The target is a DUF3081 family protein from Vibrio.

Target sequence: MSYKIDPNDIQHTYDLVMSRGIPTEHGRVLDGVEARVDCGDYEVYLRGYGAQVKMRGHNSYHVDYAEQALRDDFLRRVAAMAK

Starting nanobody, numbered sequentially along the chain: QVQLQESGGGLVQAGDSLRLSCAASGRTAGLLTAGWFRQAPGKEREFVAGISLLFGNTHYADFVKGRFTISRDNVKNTVYLQMNSLKPEDTAVYYCAARQLLKISTRPEEYAYWGQGTQVTVSS

This is the structural model for those sequences.
């Protein structure tokens, strides 16, 4: 059973990581969650803990993950950081 | 390092339309959100409309009520405000603003870059 994240939480956490995170090669990281934007492909990413979530529209997202449990744990972390 | 320049303001009659433009120059690649604010004499700067430069979604202040439309042209690095059915209470200096964050904010203090403003005057 897959955890359903609110797309607004993805956006809030992206802004949090970019506001308070430390620089990485491609973006910023906070609490193990890295945020970056690919302006060429019009995509924003959050990644960490064996998963990543990619937004391609303000209400749509795609998740890549090694396993289902890592997916759900990651999305719950993203949602918790947004609060 | 980022410069914003508004244009298109002027004096019009109630019911008329105007189209404002905001051209961005400099290091624009990191800008993710743009907006229009306005300030009438003696009042605080207030949010009018905002747009995601990445996704194109928009947000409008309640007083707009479908009269204004924000849009963007990413090739020209320009944001527009189409203002229809103008009223005397729309008289203000209109400012373009931009930020490097994804959320469209209605709070002026959250925007890092500002234009110098363009006057819109609507006579009855």
């Amino acid at each position: 059973m897959s955890y359903k994240i609110d797309p607004n939480d993805i956006q809030h956490t992206y802004d949090l990581v970019m506001s308070r995170g430390i620089p990485t090669e491609h973006g910023r990281v906070l609490d193990g969650v890295e945020a970056r934007v690919d302006c060429g492909d019009y995509e924003v990413y959050l990644r960490g803990y064996g998963a990543q979530v990619k937004m391609r529209g303000h209400n749509s997202y795609h998740v890549d993950y090694a396993e289902q449990a890592l997916r759900d744990d990651f999305l719950r972390r993203v949602a918790a950081m947004a609060k | 390092q980022v410069q914003l320049q508004e244009s298109g303001g002027g004096l019009v009659q109630a019911g008329d339309s105007l189209r404002l433009s905001c051209a961005a120059s400099g290091r624009t690649a990191g800008l993710l959100t743009a907006g229009w604010f306005r300030q009438a004499p003696g009042k605080e700067r207030e949010f009018v409309a905002g747009i995601s430069l990445l996704f194109g979604n928009t947000h409008y202040a309640d007083f707009v009520k479908g009269r204004f439309t924000i849009s963007r042209d990413n090739v020209k690095n320009t944001v527009y405000l189409q203002m229809n059915s103008l009223k005397p209470e729309d008289t203000a200096v209109y400012y373009c603003a931009a930020r490097q964050l994804l959320k469209i904010s209605t709070r002026p203090e959250e925007y890092a870059y500002w234009g110098q403003g363009t006057q819109v005057t609507v006579s009855s």

All structures here are computed, and every gain, loss or tie in binding is a prediction rather than a measurement.

## Step 1: L32F+F55W+N57T

Is L32F+F55W+N57T harmful or helpful to the complex with the target?

Prediction: Very harmful. In the parent, meaning the best design so far, binder L32 in CDR1 rests against target Y14. In CDR2, F55 lies along target M55, R56, G57 and H58, and N57 also touches H58. The variant has no reliable binding pose. Two larger aromatic side chains may crowd the interface, but no single substitution can be blamed.

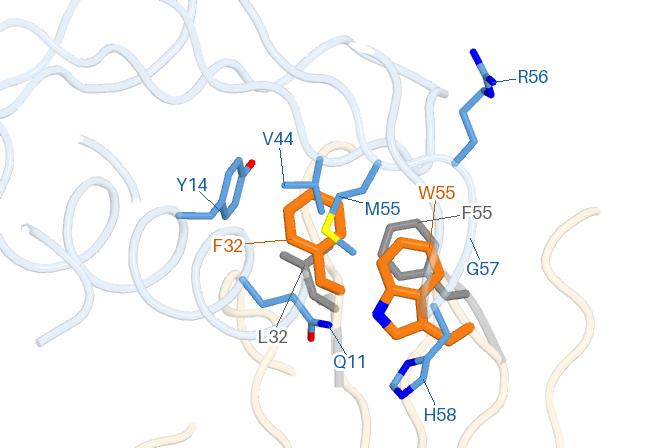
F55W and L32F near target Y14, M55, R56, G57 and H58, with old side chains gray, new ones orange and target residues blue. The close-ups each come from a single predicted structure, whose polar contacts are dashed; the text follows the consensus of the predictions, so the two can differ.

## Step 2: L32G

Would dropping L32G from the panel mean missing a better binder?

Prediction: No, drop it; expected binding declines sharply. Glycine removes the side chain that meets target Y14, and the model cannot place the variant with confidence. Leucine offers a nonpolar surface well suited to a tyrosine ring. Losing it, perhaps along with some CDR1 rigidity, probably explains the decline.

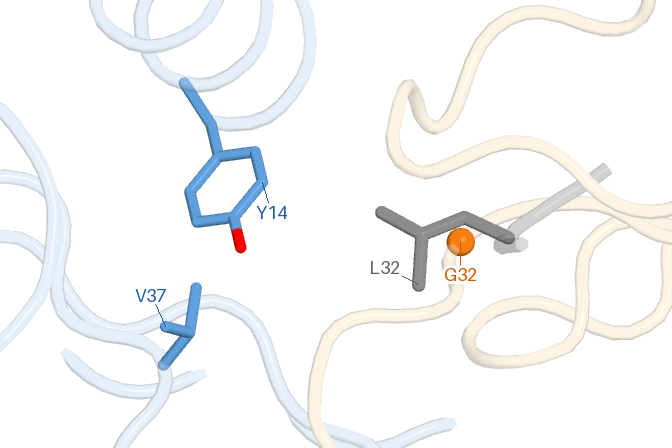
L32G beside target Y14 and V37.

## Step 3: L54H

In the computational model, does L54H tighten or loosen the complex?

Prediction: It loosens the complex greatly. Binder L54 in CDR2 sits against V37 and Y42, a hydrophobic patch on the target's strands. With histidine, no convincing pose emerges. A flat, polar ring is probably a poor replacement for leucine on this surface.

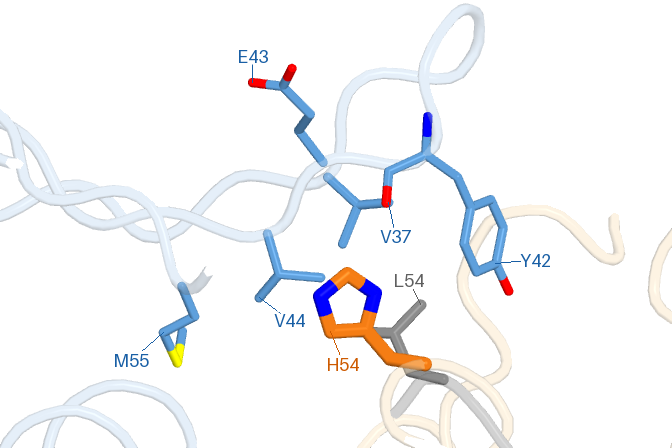
L54H among target V37, Y42, V44 and M55.

## Step 4: K103Q

Is K103Q harmful or helpful to the complex?

Prediction: Helpful. Binder K103 in CDR3 engages the target only through a backbone hydrogen bond to D15. Glutamine keeps that bond, settles against Q11 and H12 on the target helix, and forms a hydrogen bond with H12. Its shorter, neutral side chain ends in an amide that can donate or accept hydrogen bonds, which seems to suit these polar neighbors. K103Q joins the parent.

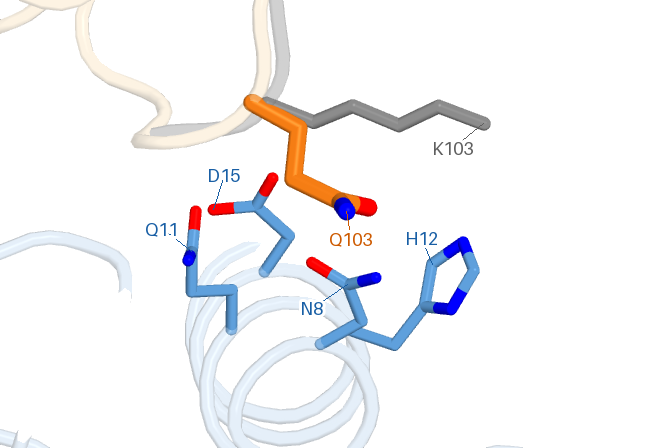
K103Q beside target Q11, H12 and D15.

## Step 5: L32V+L102F+Q103D

Would leaving out L32V+L102F+Q103D mean missing a better binder?

Prediction: No; modelled binding is far weaker. In the parent, binder L32 meets target Y14, and Q103 hydrogen-bonds to H12. L102 in CDR3 nestles among target Q11, Y14 and V44 while its backbone bonds to D15. The variant's pose is too uncertain to read. Valine may fall short, phenylalanine may be too bulky, and aspartate may be repelled by D15, but these effects cannot be separated.

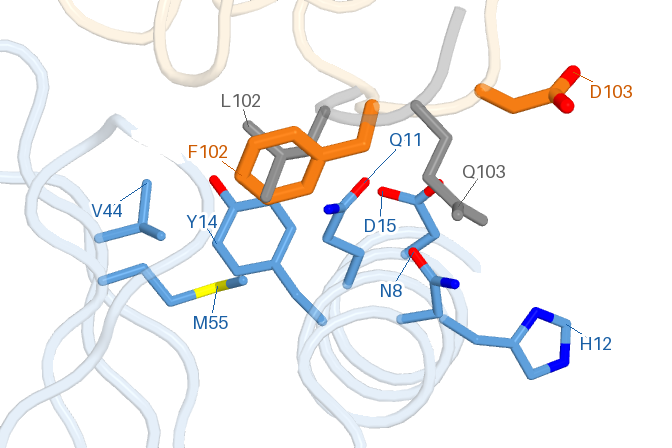
L102F and Q103D near target Q11, H12, Y14, D15 and V44.

## Step 6: N57R

Does N57R tighten or loosen the modelled complex?

Prediction: It loosens it considerably. The small, neutral N57 of the binder lies against H58 in a target loop. With arginine, the model finds no dependable arrangement of the two proteins. The long, positively charged side chain may be hard to accommodate beside that histidine.

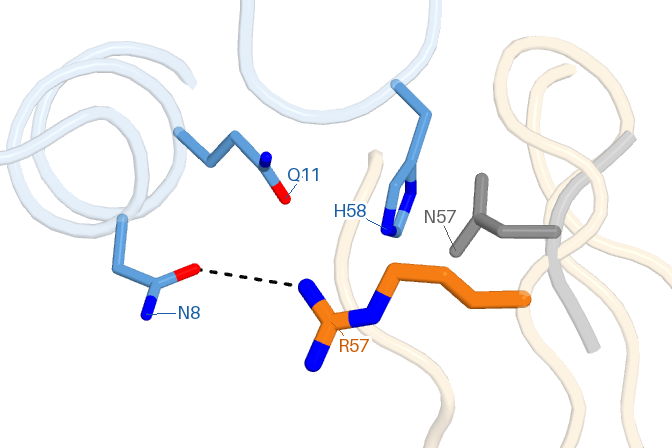
N57R near target N8, Q11 and H58.

## Step 7: L53F+F55T+L101D

Does L53F+F55T+L101D harm or help the complex?

Prediction: It does severe harm. In the parent, binder L53 only grazes target Y42, F55 covers the target from M55 to H58, and L101 in CDR3 leans on target D15. No trustworthy pose remains. Threonine gives up a broad aromatic face, and aspartate would put a negative charge beside D15. Either could be costly, as could the added bulk at 53.

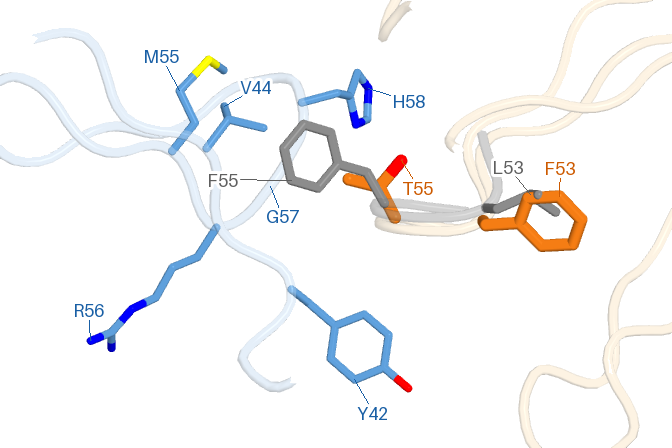
F55T and L53F, laid onto the parent's pose, near target Y42, M55, R56, G57 and H58.

## Step 8: Q100R

Would dropping Q100R mean missing a better binder?

Prediction: Yes, keep it; it is expected to bind better. Neither glutamine nor arginine at this CDR3 position touches the target consistently, so the contacts do not explain the gain. An effect on loop shape or overall charge is possible. Q100R is carried forward alongside K103Q.

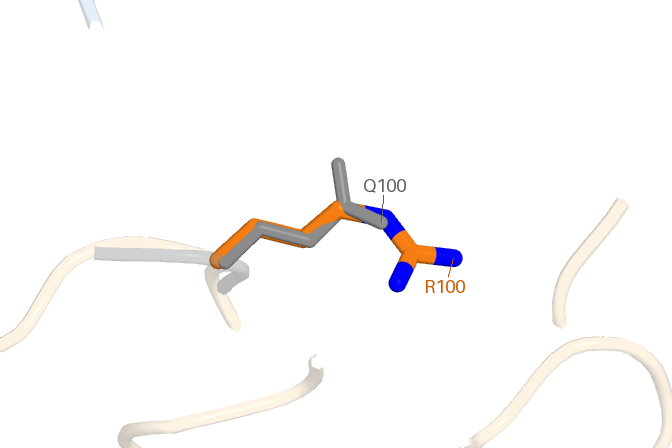
Q100R, with no target residue close enough to be drawn.

## Step 9: L101I

In the model, does L101I tighten or loosen the complex?

Prediction: It loosens the complex markedly. Binder L101 rests on target D15, whereas the isoleucine variant cannot be positioned reliably. The two residues are equally large and similarly hydrophobic, which points to shape. Isoleucine branches at the beta carbon, next to the backbone, and may disturb the way CDR3 meets the target helix.

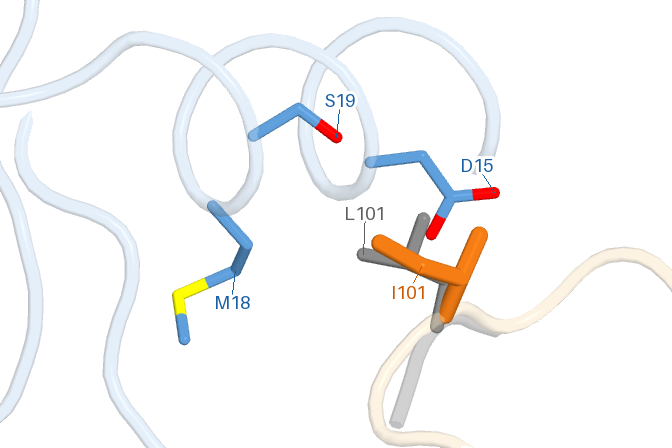
L101I beside target D15, M18 and S19.

## Step 10: A29S

Is A29S harmful or helpful to the complex?

Prediction: Neither; it is roughly neutral. Binder position 29 in CDR1 has no lasting contact with the target as alanine or as serine. The added hydroxyl apparently has little to gain or disrupt. The parent keeps A29.

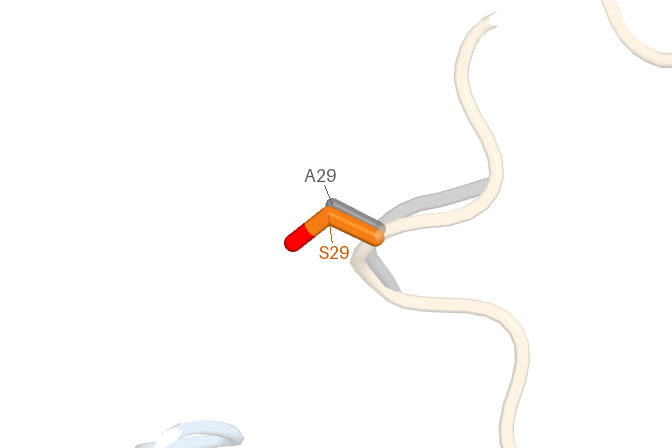
A29S, with no target residue near enough to show.

## Step 11: R107N

Would omitting R107N mean missing a better binder?

Prediction: No, it is expected to bind about the same. Binder R107 in CDR3 does not steadily engage the target, and neither does asparagine. Removing this positive charge has little effect, so the gain from Q100R may not be a simple matter of net charge. The parent keeps R107.

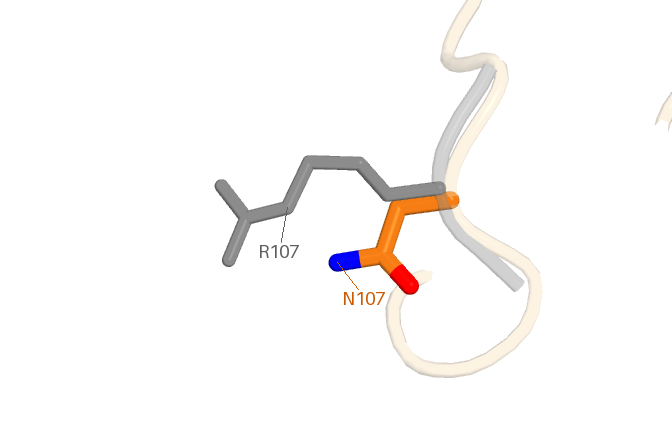
R107N, with no target residue within drawing range.

## Step 12: F55S+L101Y+L102I

Does F55S+L101Y+L102I tighten or loosen the computed complex?

Prediction: It loosens it drastically. The parent uses F55 against target M55 through H58, L101 against D15, and L102 against Q11, Y14 and V44. The variant yields no credible pose. Serine removes the ring from CDR2 while tyrosine and isoleucine reshape CDR3, so two parts of the interface may suffer at once. The share of each substitution is unknown.

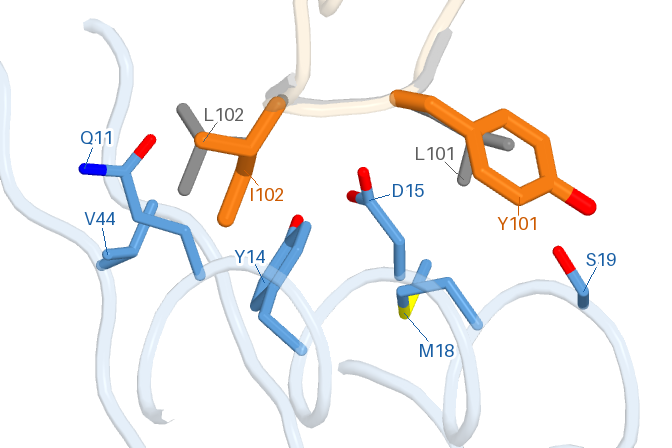
L102I and L101Y, overlaid on the parent's pose, near target Q11, Y14, D15, M18 and V44.

## Step 13: T33A+A34S+S105P

Is T33A+A34S+S105P harmful or helpful to the complex?

Prediction: Helpful. Binder positions 33 and 34 in CDR1 and 105 in CDR3 make no persistent target contact before or after. However, the unchanged binder R99 now forms a salt bridge with target D15. Proline may stiffen CDR3, or the CDR1 changes may give R99 room to reach its oppositely charged partner. None is tested alone, so the credit goes to the set, and all three enter the parent.

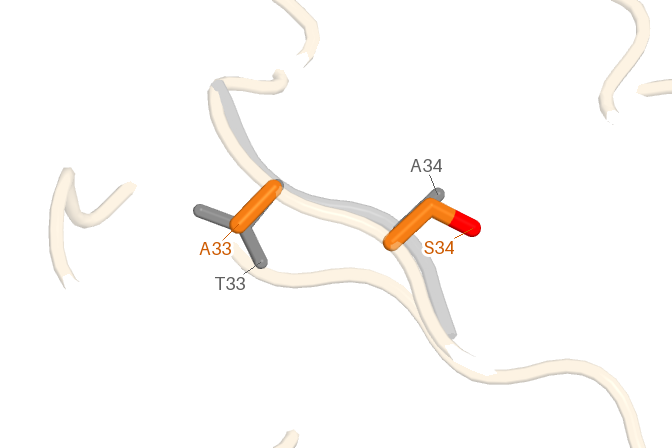
T33A and A34S, with no target residue close enough to appear.

## Step 14: L32I+L54K+F55S

Would dropping L32I+L54K+F55S mean missing a better binder?

Prediction: No, drop it; computed binding falls steeply. Binder L32, L54 and F55 supply nonpolar contact with target Y14, with V37 and Y42, and with M55 through H58, respectively. After substitution, the model no longer settles on a clear pose. Lysine brings charge to a hydrophobic patch, serine offers little surface, and isoleucine alters the fit to Y14. Any of these could contribute.

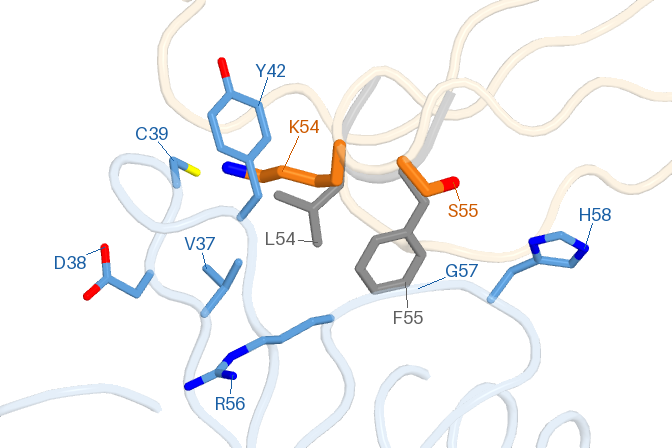
F55S and L54K, superimposed on the parent's pose, near target V37, Y42, R56, G57 and H58.

## Step 15: L102I

In the computational model, does L102I tighten or loosen the complex?

Prediction: It loosens the complex substantially. Like leucine, binder I102 touches target Q11, Y14 and V44 and keeps the backbone hydrogen bond to D15. It also reaches target M55. Meanwhile, binder L54 trades target V37 for V44, F55 loses target R56, and N57 gains a hydrogen bond to H58. The different branching seems to shift how CDR2 sits, and the new contacts apparently do not compensate.

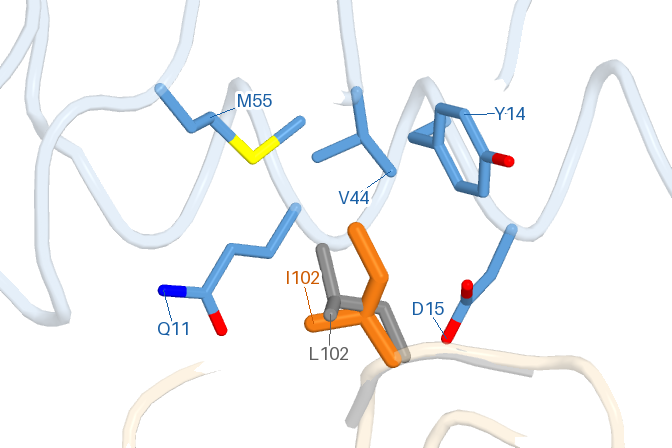
L102I among target Q11, Y14, D15, V44 and M55.

## Step 16: L101T

Is L101T harmful or helpful to the complex?

Prediction: Strongly harmful. Binder T101 still lies against target D15, as leucine does, so the contacts alone do not explain the loss. Threonine is smaller and more polar, but it shares beta branching with the isoleucine of step 9. Together they suggest that this position depends on leucine's particular shape.

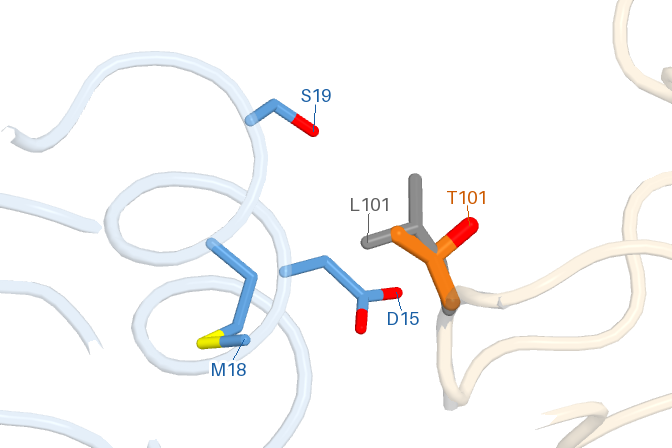
L101T beside target D15, M18 and S19.

## What the target wants

The best design is the parent from step 13, carrying T33A+A34S+Q100R+K103Q+S105P. It is predicted to bind far better than the starting nanobody, with moderate confidence in the modelled interface.

Final sequence: QVQLQESGGGLVQAGDSLRLSCAASGRTAGLLASGWFRQAPGKEREFVAGISLLFGNTHYADFVKGRFTISRDNVKNTVYLQMNSLKPEDTAVYYCAARRLLQIPTRPEEYAYWGQGTQVTVSS

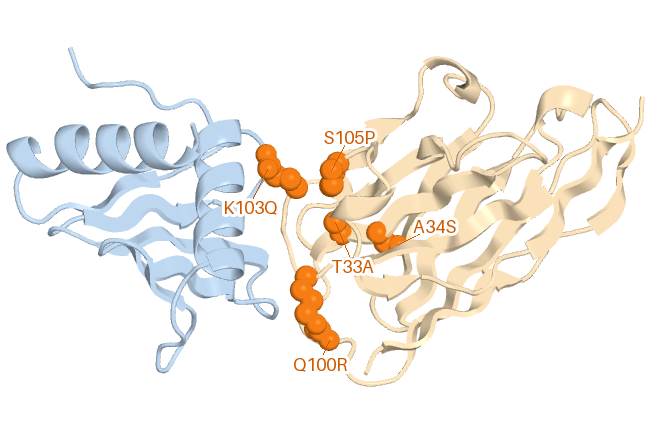
The whole final complex, with the target pale blue, the binder pale orange and side chains that differ from the start shown as orange spheres.

The predictions favor keeping the binder's hydrophobic contacts: L32 on target Y14, L54 on V37 and Y42, L101 on D15, and L102 among Q11, Y14 and V44. They also favor the aromatic F55 along target M55 through H58, although that position changes only in combinations, and the small, neutral N57 beside H58.

On the target helix, they favor well-placed polar partners. Binder Q103 offers a neutral amide to H12, R99 offers a positive charge to D15, and the backbone at 102 and 103 hydrogen-bonds to D15. Positions without direct contact are worth varying too, as Q100R and T33A+A34S+S105P show, though A29S and R107N make little predicted difference.

The predictions argue against removing the side chain at binder position 32, putting a polar ring at 54 or a long cation at 57, and introducing beta branching at 101 or 102. On this target, even exchanging leucine for isoleucine can carry a large predicted cost.